The binder covers a largely hydrophobic β-sheet face of the CRISPR-associated endoribonuclease Cas2, together with the short helix and tail at that protein's C-terminus. It is a helical minibinder of 92 residues. Every structure and outcome described here is a prediction, with no measurement of affinity behind it.

Target sequence: MYIILVYDIGEKRVGKMLKLCRKYLNWIQNSVFEGEISEVKLLELKSRAAGIMEKEEDSLIIFSSRQERWLEKEIIGKERSATDIFL

Starting binder sequence: SDPAAAQAAFDEIGLDDAFADAQANGADEFESTVAARVDEVVGYLTPAQRREFYKITIKRLLELLDQANSPKLVIEMVKLLVTYRKELRALR

Computed backbone of the complex, before any changes:
């Protein structure tokens, strides 16, 4: 599946998150990554990312494409919506 | 007023028109086109007006993001969202 991943991670943890995401995805800029990933690898990435995140401070959003037509959104961490992550 | 000036600047960048063009003709230059227009208008805004402008622009980008018709366009829009989140935070 193809995903776009964006995070908002505290300064102390952002370096670890960057290094983690670079192992699975292509870095575009800032906190934005993209690429093809299997479901198994995505679950692994999410599990390892959760280990770095502080759920009450940090946020991660995944846009995923299944069957090329739909982008689903999944938010992990503090924020309830994409508006909260970007504002 | 600051909200009125910010709204006028937002109207000037023609974000909806740029989005519609990217949907119809390809997304390759969407980020650079919008960024150039934003750079032009923010040059005559005060810091308070820039804060309102970025809030309006981010909100509209998020609304349009749900309508994006390709992964490439989503990437271009997310690049702008992250950039303007950074700009907005620098003004706080």
């Amino acid at each position: 599946m193809y995903i776009i991943l964006v995070y908002d991670i505290g300064e102390k943890r952002v370096g670890k998150m960057l290094k983690l995401c670079r192992k699975y995805l292509n870095w575009i800029q800032n906190s934005v990554f993209e690429g093809e990933i299997s479901e198994v690898k995505l679950l692994e990435l999410k599990s390892r990312a959760a280990g770095i995140m502080e759920k009450e401070e940090d946020s991660l959003i995944i846009f995923s494409s299944r069957q090329e037509r739909w982008l689903e959104k999944e938010i992990i961490g503090k924020e309830r919506s994409a508006t909260d992550i970007f504002l | 007023s600051d909200p009125a000036a910010a709204q006028a600047a937002f109207d000037e960048i023609g974000l909806d028109d740029a989005f519609a063009d990217a949907q119809a003709n390809g997304a390759d230059e969407f980020e650079s086109t919008v960024a150039a227009r934003v750079d032009e208008v923010v040059g005559y805004l005060t810091p308070a007006q820039r804060r309102e402008f970025y809030k309006i622009t981010i909100k509209r980008l998020l609304e349009l993001l749900d309508q994006a018709n390709s992964p490439k366009l989503v990437i271009e829009m997310v690049k702008l969202l992250v950039t303007y989140r950074k700009e907005l935070r620098a003004l706080r």

Binder helices 4 and 5 form the starting interface. From helix 4, Ile58, Lys59 and Leu62 lie against the target's C-terminal segment, Leu65 meets target Phe63, and Asp66 pairs with target Lys73. Helix 5 lays Pro71, Val74, Ile75, Val78, Lys79 and Val82 across the sheet, then brings Leu81, Arg85, Arg89 and Arg92 to the region of target Asp8 and the C-terminus. Each mutant is made from, and compared with, the best design so far, called the template.

Leu81Phe+Arg85Asp scores below the template. Both original residues touch target Phe86, and Arg85 also lies against target Asp8 and hydrogen-bonds to target Ser31 and the backbone of target Ile85. The mutant cannot be placed reliably on Cas2. A carboxylate near Asp8 may be repelled, although the bulkier phenylalanine could also contribute.

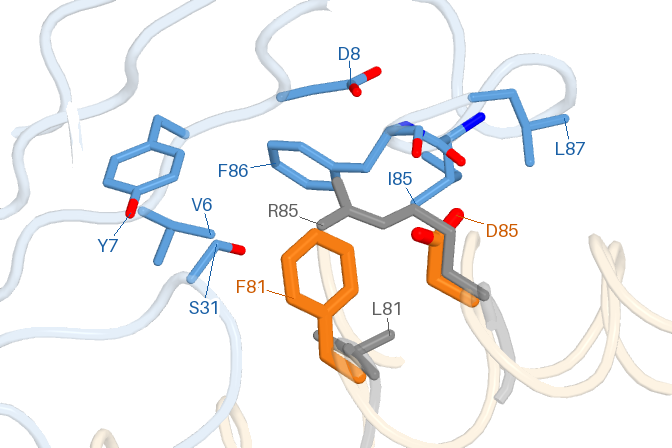
Leu81Phe+Arg85Asp, with old side chains in gray, new ones in orange, and target residues, including Asp8, Ser31 and Phe86, in blue. The close-ups each come from a single predicted structure, whose polar contacts are dashed; the text goes by what most predictions agree on, which may be fewer bonds.

With Arg85Leu+Leu88Met, computed binding goes down sharply. Leu88 only grazes target Leu87, whereas Arg85 makes hydrogen bonds that a leucine side chain cannot. This points to position 85, though no dependable model of the complex is available to confirm it.

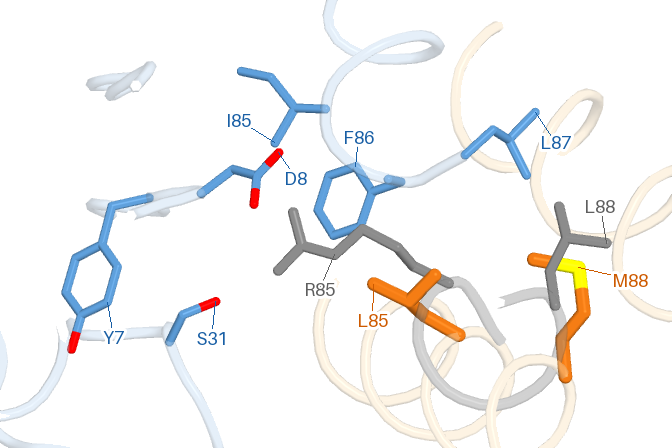
Arg85Leu+Leu88Met beside target Asp8, Ser31, Phe86 and Leu87.

Val78Ala+Leu88Phe scores far below the template, and its binding mode is uncertain. Val78 normally rests on target Val32 in the sheet. Alanine may leave a hollow there, but this cannot be separated from the effect of introducing a ring near target Leu87.

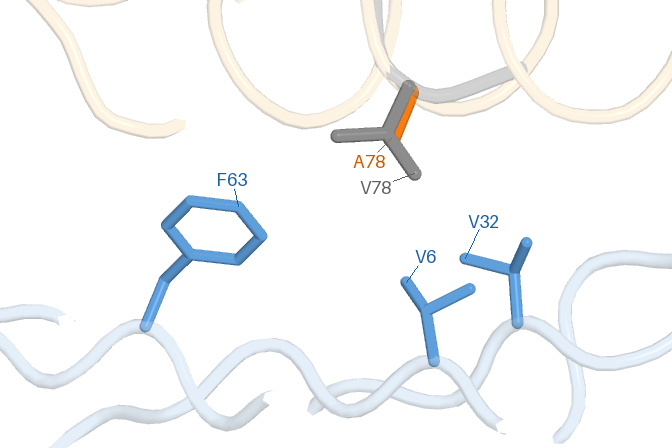
Val78Ala, overlaid on the template's pose, with target Val6, Val32 and Phe63.

The modelled interface improves with Lys55Thr+Leu88Arg, which becomes the template. Thr55, like the lysine, only brushes target Leu87, but Arg88 settles against that residue more fully than leucine did. Binder Arg89 gains hydrogen bonds to the backbone of target Ile85 and Leu87, while binder Lys59 and Arg92 let go of Leu87. This rearranged hold on the tail is a plausible source of the gain.

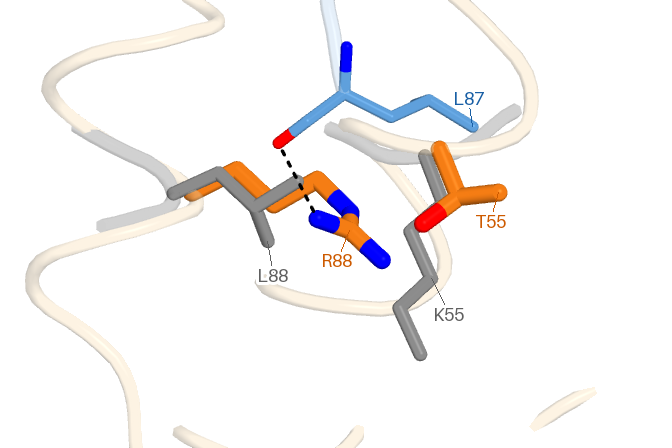
Lys55Thr+Leu88Arg around target Leu87.

Ala68Tyr+Arg89His makes the modelled interface deteriorate severely. Tyr68 reaches target Trp70 from a previously unengaged loop position, but His89 keeps neither the arginine's salt bridge to target Asp8 nor its hydrogen bonds to the tail. Histidine, shorter and mostly neutral, probably cannot span these partners, and a new salt bridge from binder Arg85 to Asp8 does not rescue the mutant.

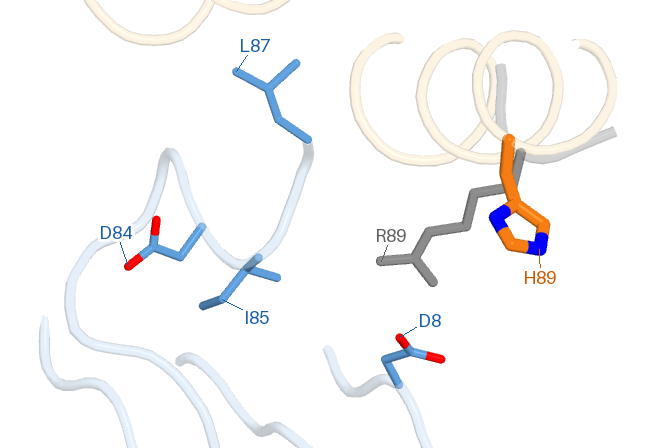
Arg89His with target Asp8, Asp84, Ile85 and Leu87.

Computed binding goes down for Val38Thr+Arg88Leu. Position 38 has no lasting contact with Cas2 in either form. The restored Leu88 again only skims target Leu87, and binder Arg89 loses its hydrogen bond to that residue's backbone, which suggests that position 88 acts partly through its neighbour.

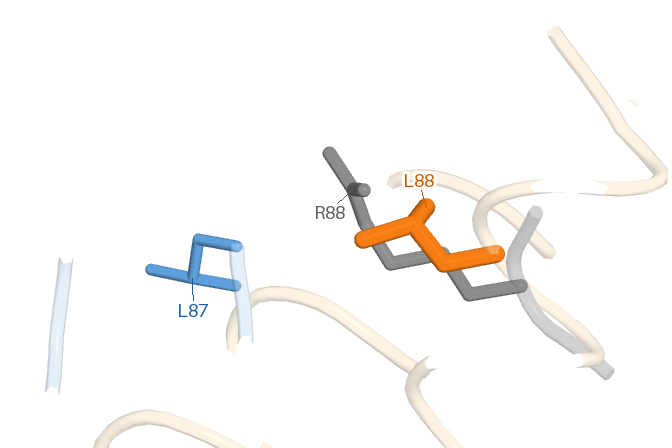
Arg88Leu next to target Leu87.

Ile58Tyr+Val74Trp scores far below the template. Ile58 ordinarily fits against target Phe86 and Leu87, and Val74 against target Ile4 and Leu71. The mutant yields no trustworthy arrangement of the two proteins. Large aromatic rings may overfill one or both of these sites.

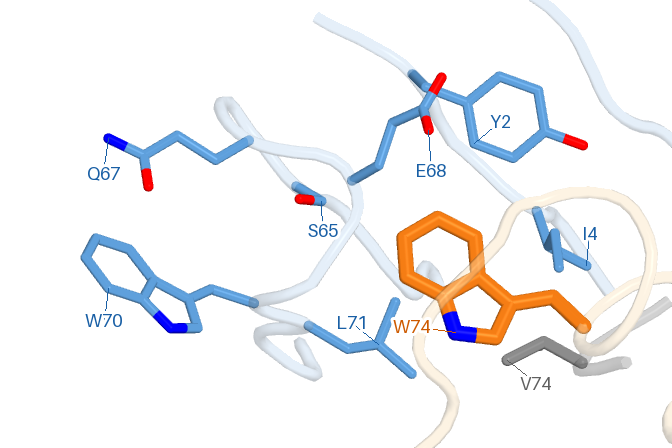
Val74Trp among target Tyr2, Ile4, Trp70 and Leu71.

For Asp66Gln+Ser70Gln, the modelled interface deteriorates. The salt bridge from Asp66 to target Lys73 gives way to a marginal contact, and Gln70 adds only a glancing touch on target Trp70 where serine had none. Removing the negative charge near Lys73 is a possible cause, as is altering the binder's loop.

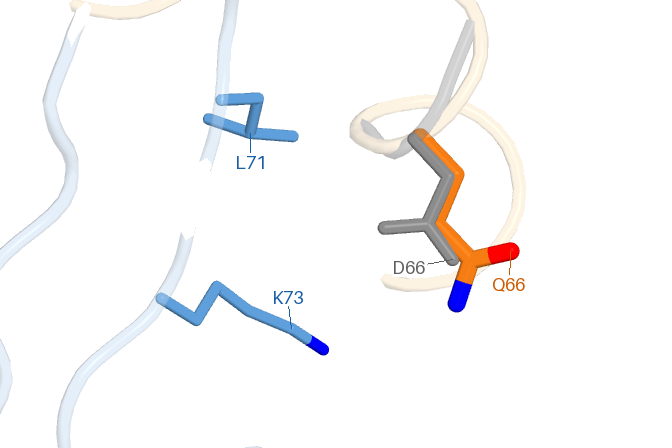
Asp66Gln with target Leu71 and Lys73.

Computed binding goes up with Ile75Leu+Lys86Asp, and both changes pass into the template. Leu75 keeps the isoleucine's contacts with target Ile4 and Ile28 and also reaches target Glu34. Binder Val78 gains target Ile4 and Phe63, and binder Lys79 forms a backbone hydrogen bond with target Gln29, although binder Val82 leaves target Asn30 and binder Arg85 leaves target Asp8 and Ser31. Helix 5 may therefore sit better on the sheet. Binder position 86 makes no persistent contact before or after, but its charge reversal could act at a distance.

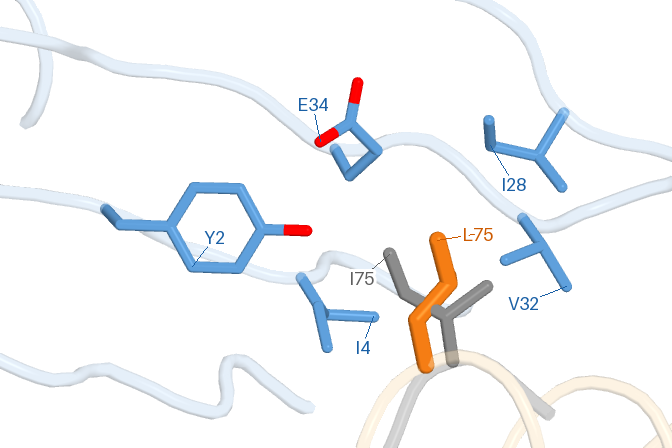
Ile75Leu with target Ile4, Ile28, Val32 and Glu34.

Thr55Gln+Arg85Ile brings a large fall in computed binding. The new isoleucine still touches target Phe86, as the arginine did, but Gln55 loses the faint contact with target Leu87, binder Ile58 detaches from target Phe86 and Leu87, and binder Leu75 from target Ile28. The damage appears to spread beyond the changed residues, whose own contacts do little to explain it.

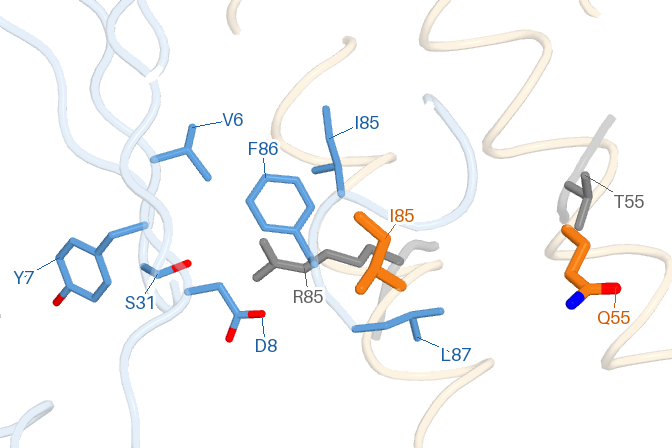
Thr55Gln+Arg85Ile near target Asp8, Ser31, Phe86 and Leu87.

Lys79Val+Arg88Ile scores below the template. Val79 retains contact with target Gln29 but loses the hydrogen bond to it and no longer reaches target Ile28. Ile88 hardly meets target Leu87, and binder Arg89 loses its hydrogen bonds to the tail. Either shortened side chain could be responsible.

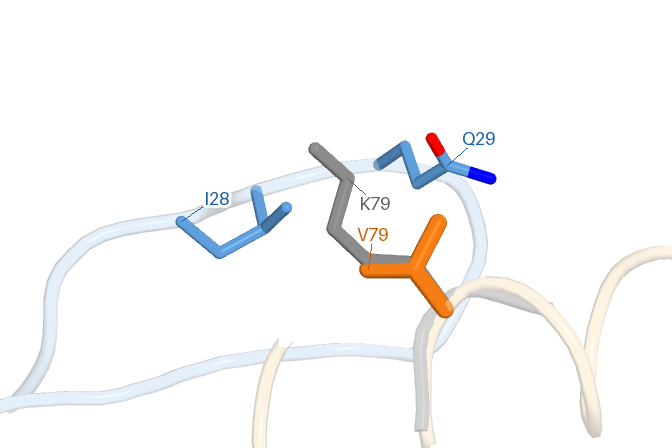
Lys79Val beside target Ile28 and Gln29.

With Val82Tyr+Arg85Ile, computed binding goes down steeply, and the binder has no well-defined position on Cas2. Val82 is nested among target Val6, Val32 and Phe86, where tyrosine is probably too large. However, Arg85Ile, also next to Phe86, has already appeared in a much poorer mutant, so the tyrosine's share is unknown.

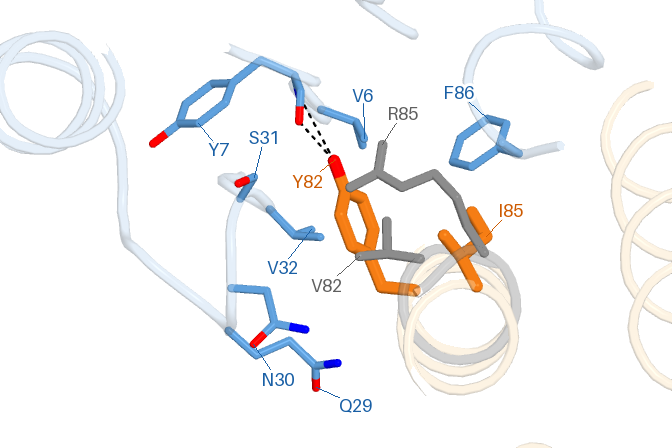
Val82Tyr+Arg85Ile with target Val6, Asn30, Val32 and Phe86.

Leu65Arg+Ala68Trp scores about level with the template and is not kept. Arg65 gives up the leucine's contact with target Phe63, while Trp68 reaches that ring from the loop, so one hydrophobic group may stand in for another. The salt bridge between binder Asp66 and target Lys73 also disappears without a net cost, which argues that it is not indispensable.

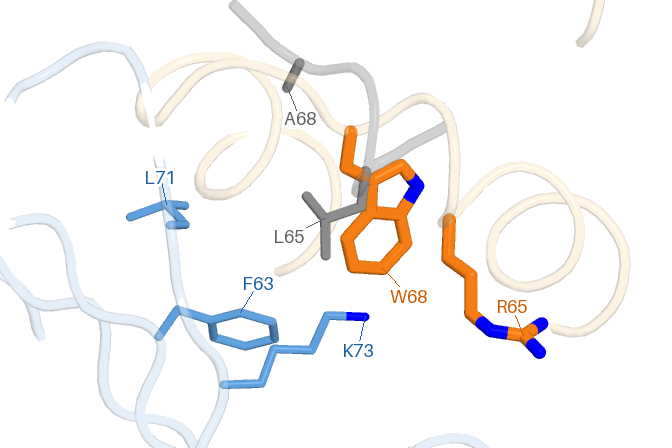
Leu65Arg+Ala68Trp with target Phe63, Leu71 and Lys73.

The modelled interface deteriorates with Asp66Tyr+Arg88Ile. Tyr66 lies along target Lys73 and hydrogen-bonds to it in place of the salt bridge, and binder Ile58 loses target Phe86. As before, Ile88 makes scant contact with target Leu87 and binder Arg89 no longer bonds to the tail. The repetition implicates Arg88Ile without clearing the tyrosine.

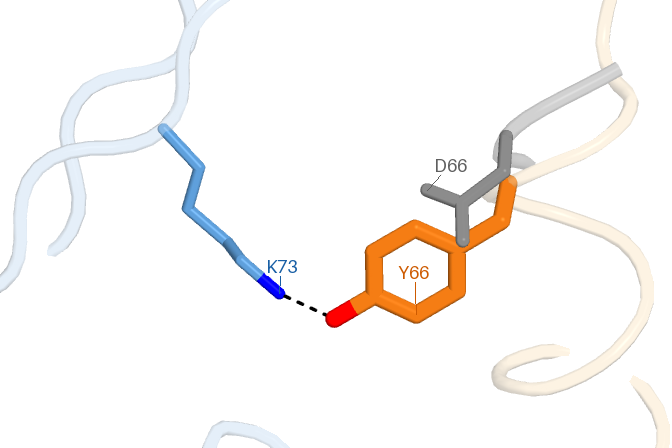
Asp66Tyr next to target Lys73.

Thr55Tyr+Leu65Phe leaves computed binding essentially unchanged, and the template stands. Tyr55 engages target Leu87 more fully than threonine, and Phe65 extends the leucine's contact with target Phe63 to target Leu71 and Lys73. Meanwhile binder Arg88 loses target Leu87 and binder Leu62 loses target Ala82, so gains and losses may cancel.

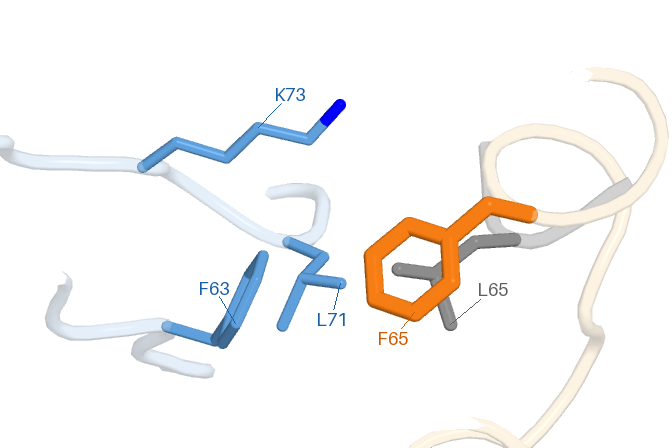
Leu65Phe with target Phe63, Leu71 and Lys73.

Thr55Val+Arg92Gln scores about the same as the template and is set aside. Valine is as peripheral to target Leu87 as the similarly shaped threonine, and neither residue at position 92 holds a stable contact. A new hydrogen bond from binder Arg88 to the Leu87 backbone brings no evident benefit.

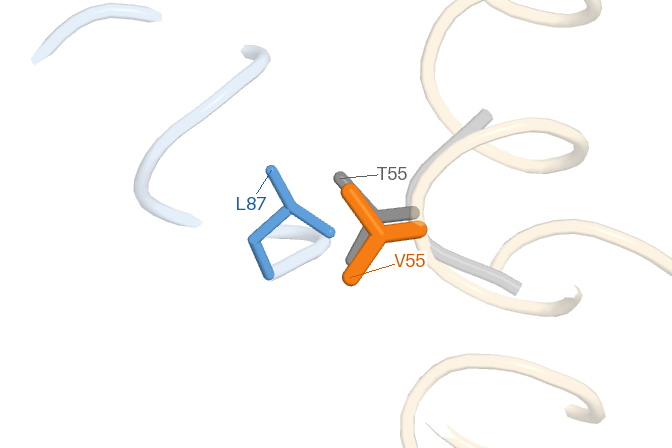
Thr55Val near target Leu87.

With Leu65Ile+Arg88Gly, computed binding holds roughly steady, so the template is retained. Position 65 trades target Phe63 for target Leu71. Gly88 loses target Leu87, but binder Thr55 moves into closer contact with it, and binder Arg89 keeps its hydrogen bonds. The arginine at 88 thus seems less important than the bonds of Arg89, which suffer in the mutants carrying leucine or isoleucine at 88.

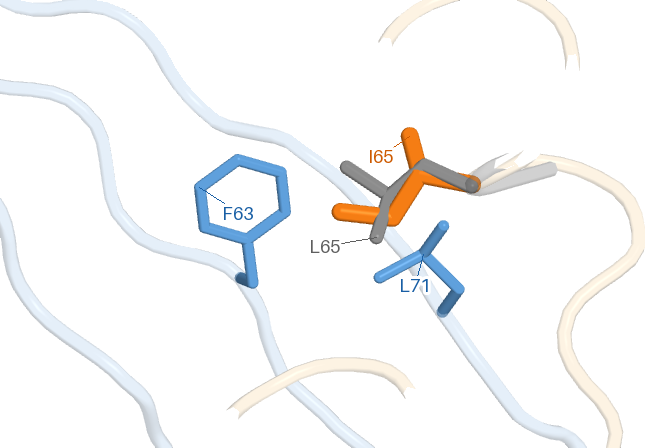
Leu65Ile with target Phe63 and Leu71.

Pro71Phe+Lys79Val scores below the template. Whereas Pro71 touches only target Tyr2, Phe71 also spreads over target Ile4, Ser64, Ser65, Trp70 and Leu71. Val79 again loses target Ile28 and the hydrogen bond with target Gln29, and binder Arg89 loses its bond to target Leu87. The wider aromatic contact may fail to offset these losses, or proline may be better suited to the start of helix 5.

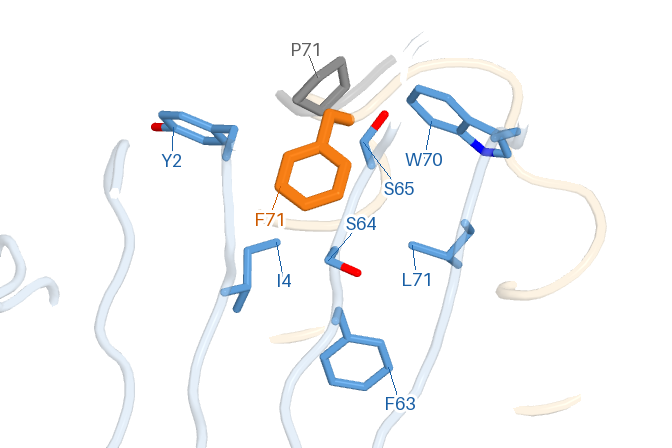
Pro71Phe among target Tyr2, Ile4, Trp70 and Leu71.

The best design of the series is the starting binder with Lys55Thr+Ile75Leu+Lys86Asp+Leu88Arg. It scores far above the start, and its interface is predicted with confidence.

Final binder sequence: SDPAAAQAAFDEIGLDDAFADAQANGADEFESTVAARVDEVVGYLTPAQRREFYTITIKRLLELLDQANSPKLVLEMVKLLVTYRDERRALR

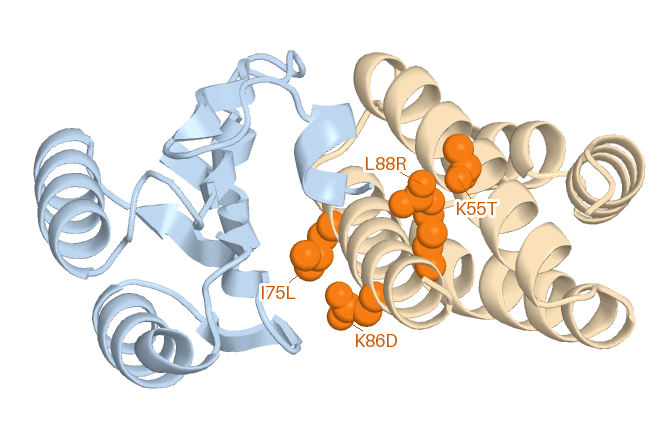
The final complex, with Cas2 in pale blue, the binder in pale orange, and side chains that differ from the start as orange spheres.

Against this surface, the predictions favor a binder with a compact aliphatic centre. Val74, Leu75, Val78 and Val82 cover the target's sheet around Ile4, Val6, Ile28 and Val32, while Ile58, Leu62 and Leu81 enclose target Phe86. Mutants with aromatic residues at binder positions 58, 71, 74, 81 or 82, or with alanine at 78, all score lower, although each carries a second change. Positions 55, 65 and 92 appear more tolerant.

Around that centre, the predictions favor charged side chains. Binder Arg89 links target Asp8 to the backbone of the tail, Lys79 spans target Ile28 and Gln29, and Asp66 faces target Lys73, though the case for its salt bridge is weaker. Arginine is also preferred at binder position 85, where every mutant that replaces it scores lower, and it is a sound choice at 88. The changes to avoid are those that overfill the centre, shorten the basic side chains at 79, 85 or 89, or place leucine or isoleucine at 88, where they accompany a looser modelled hold on the target's C-terminus.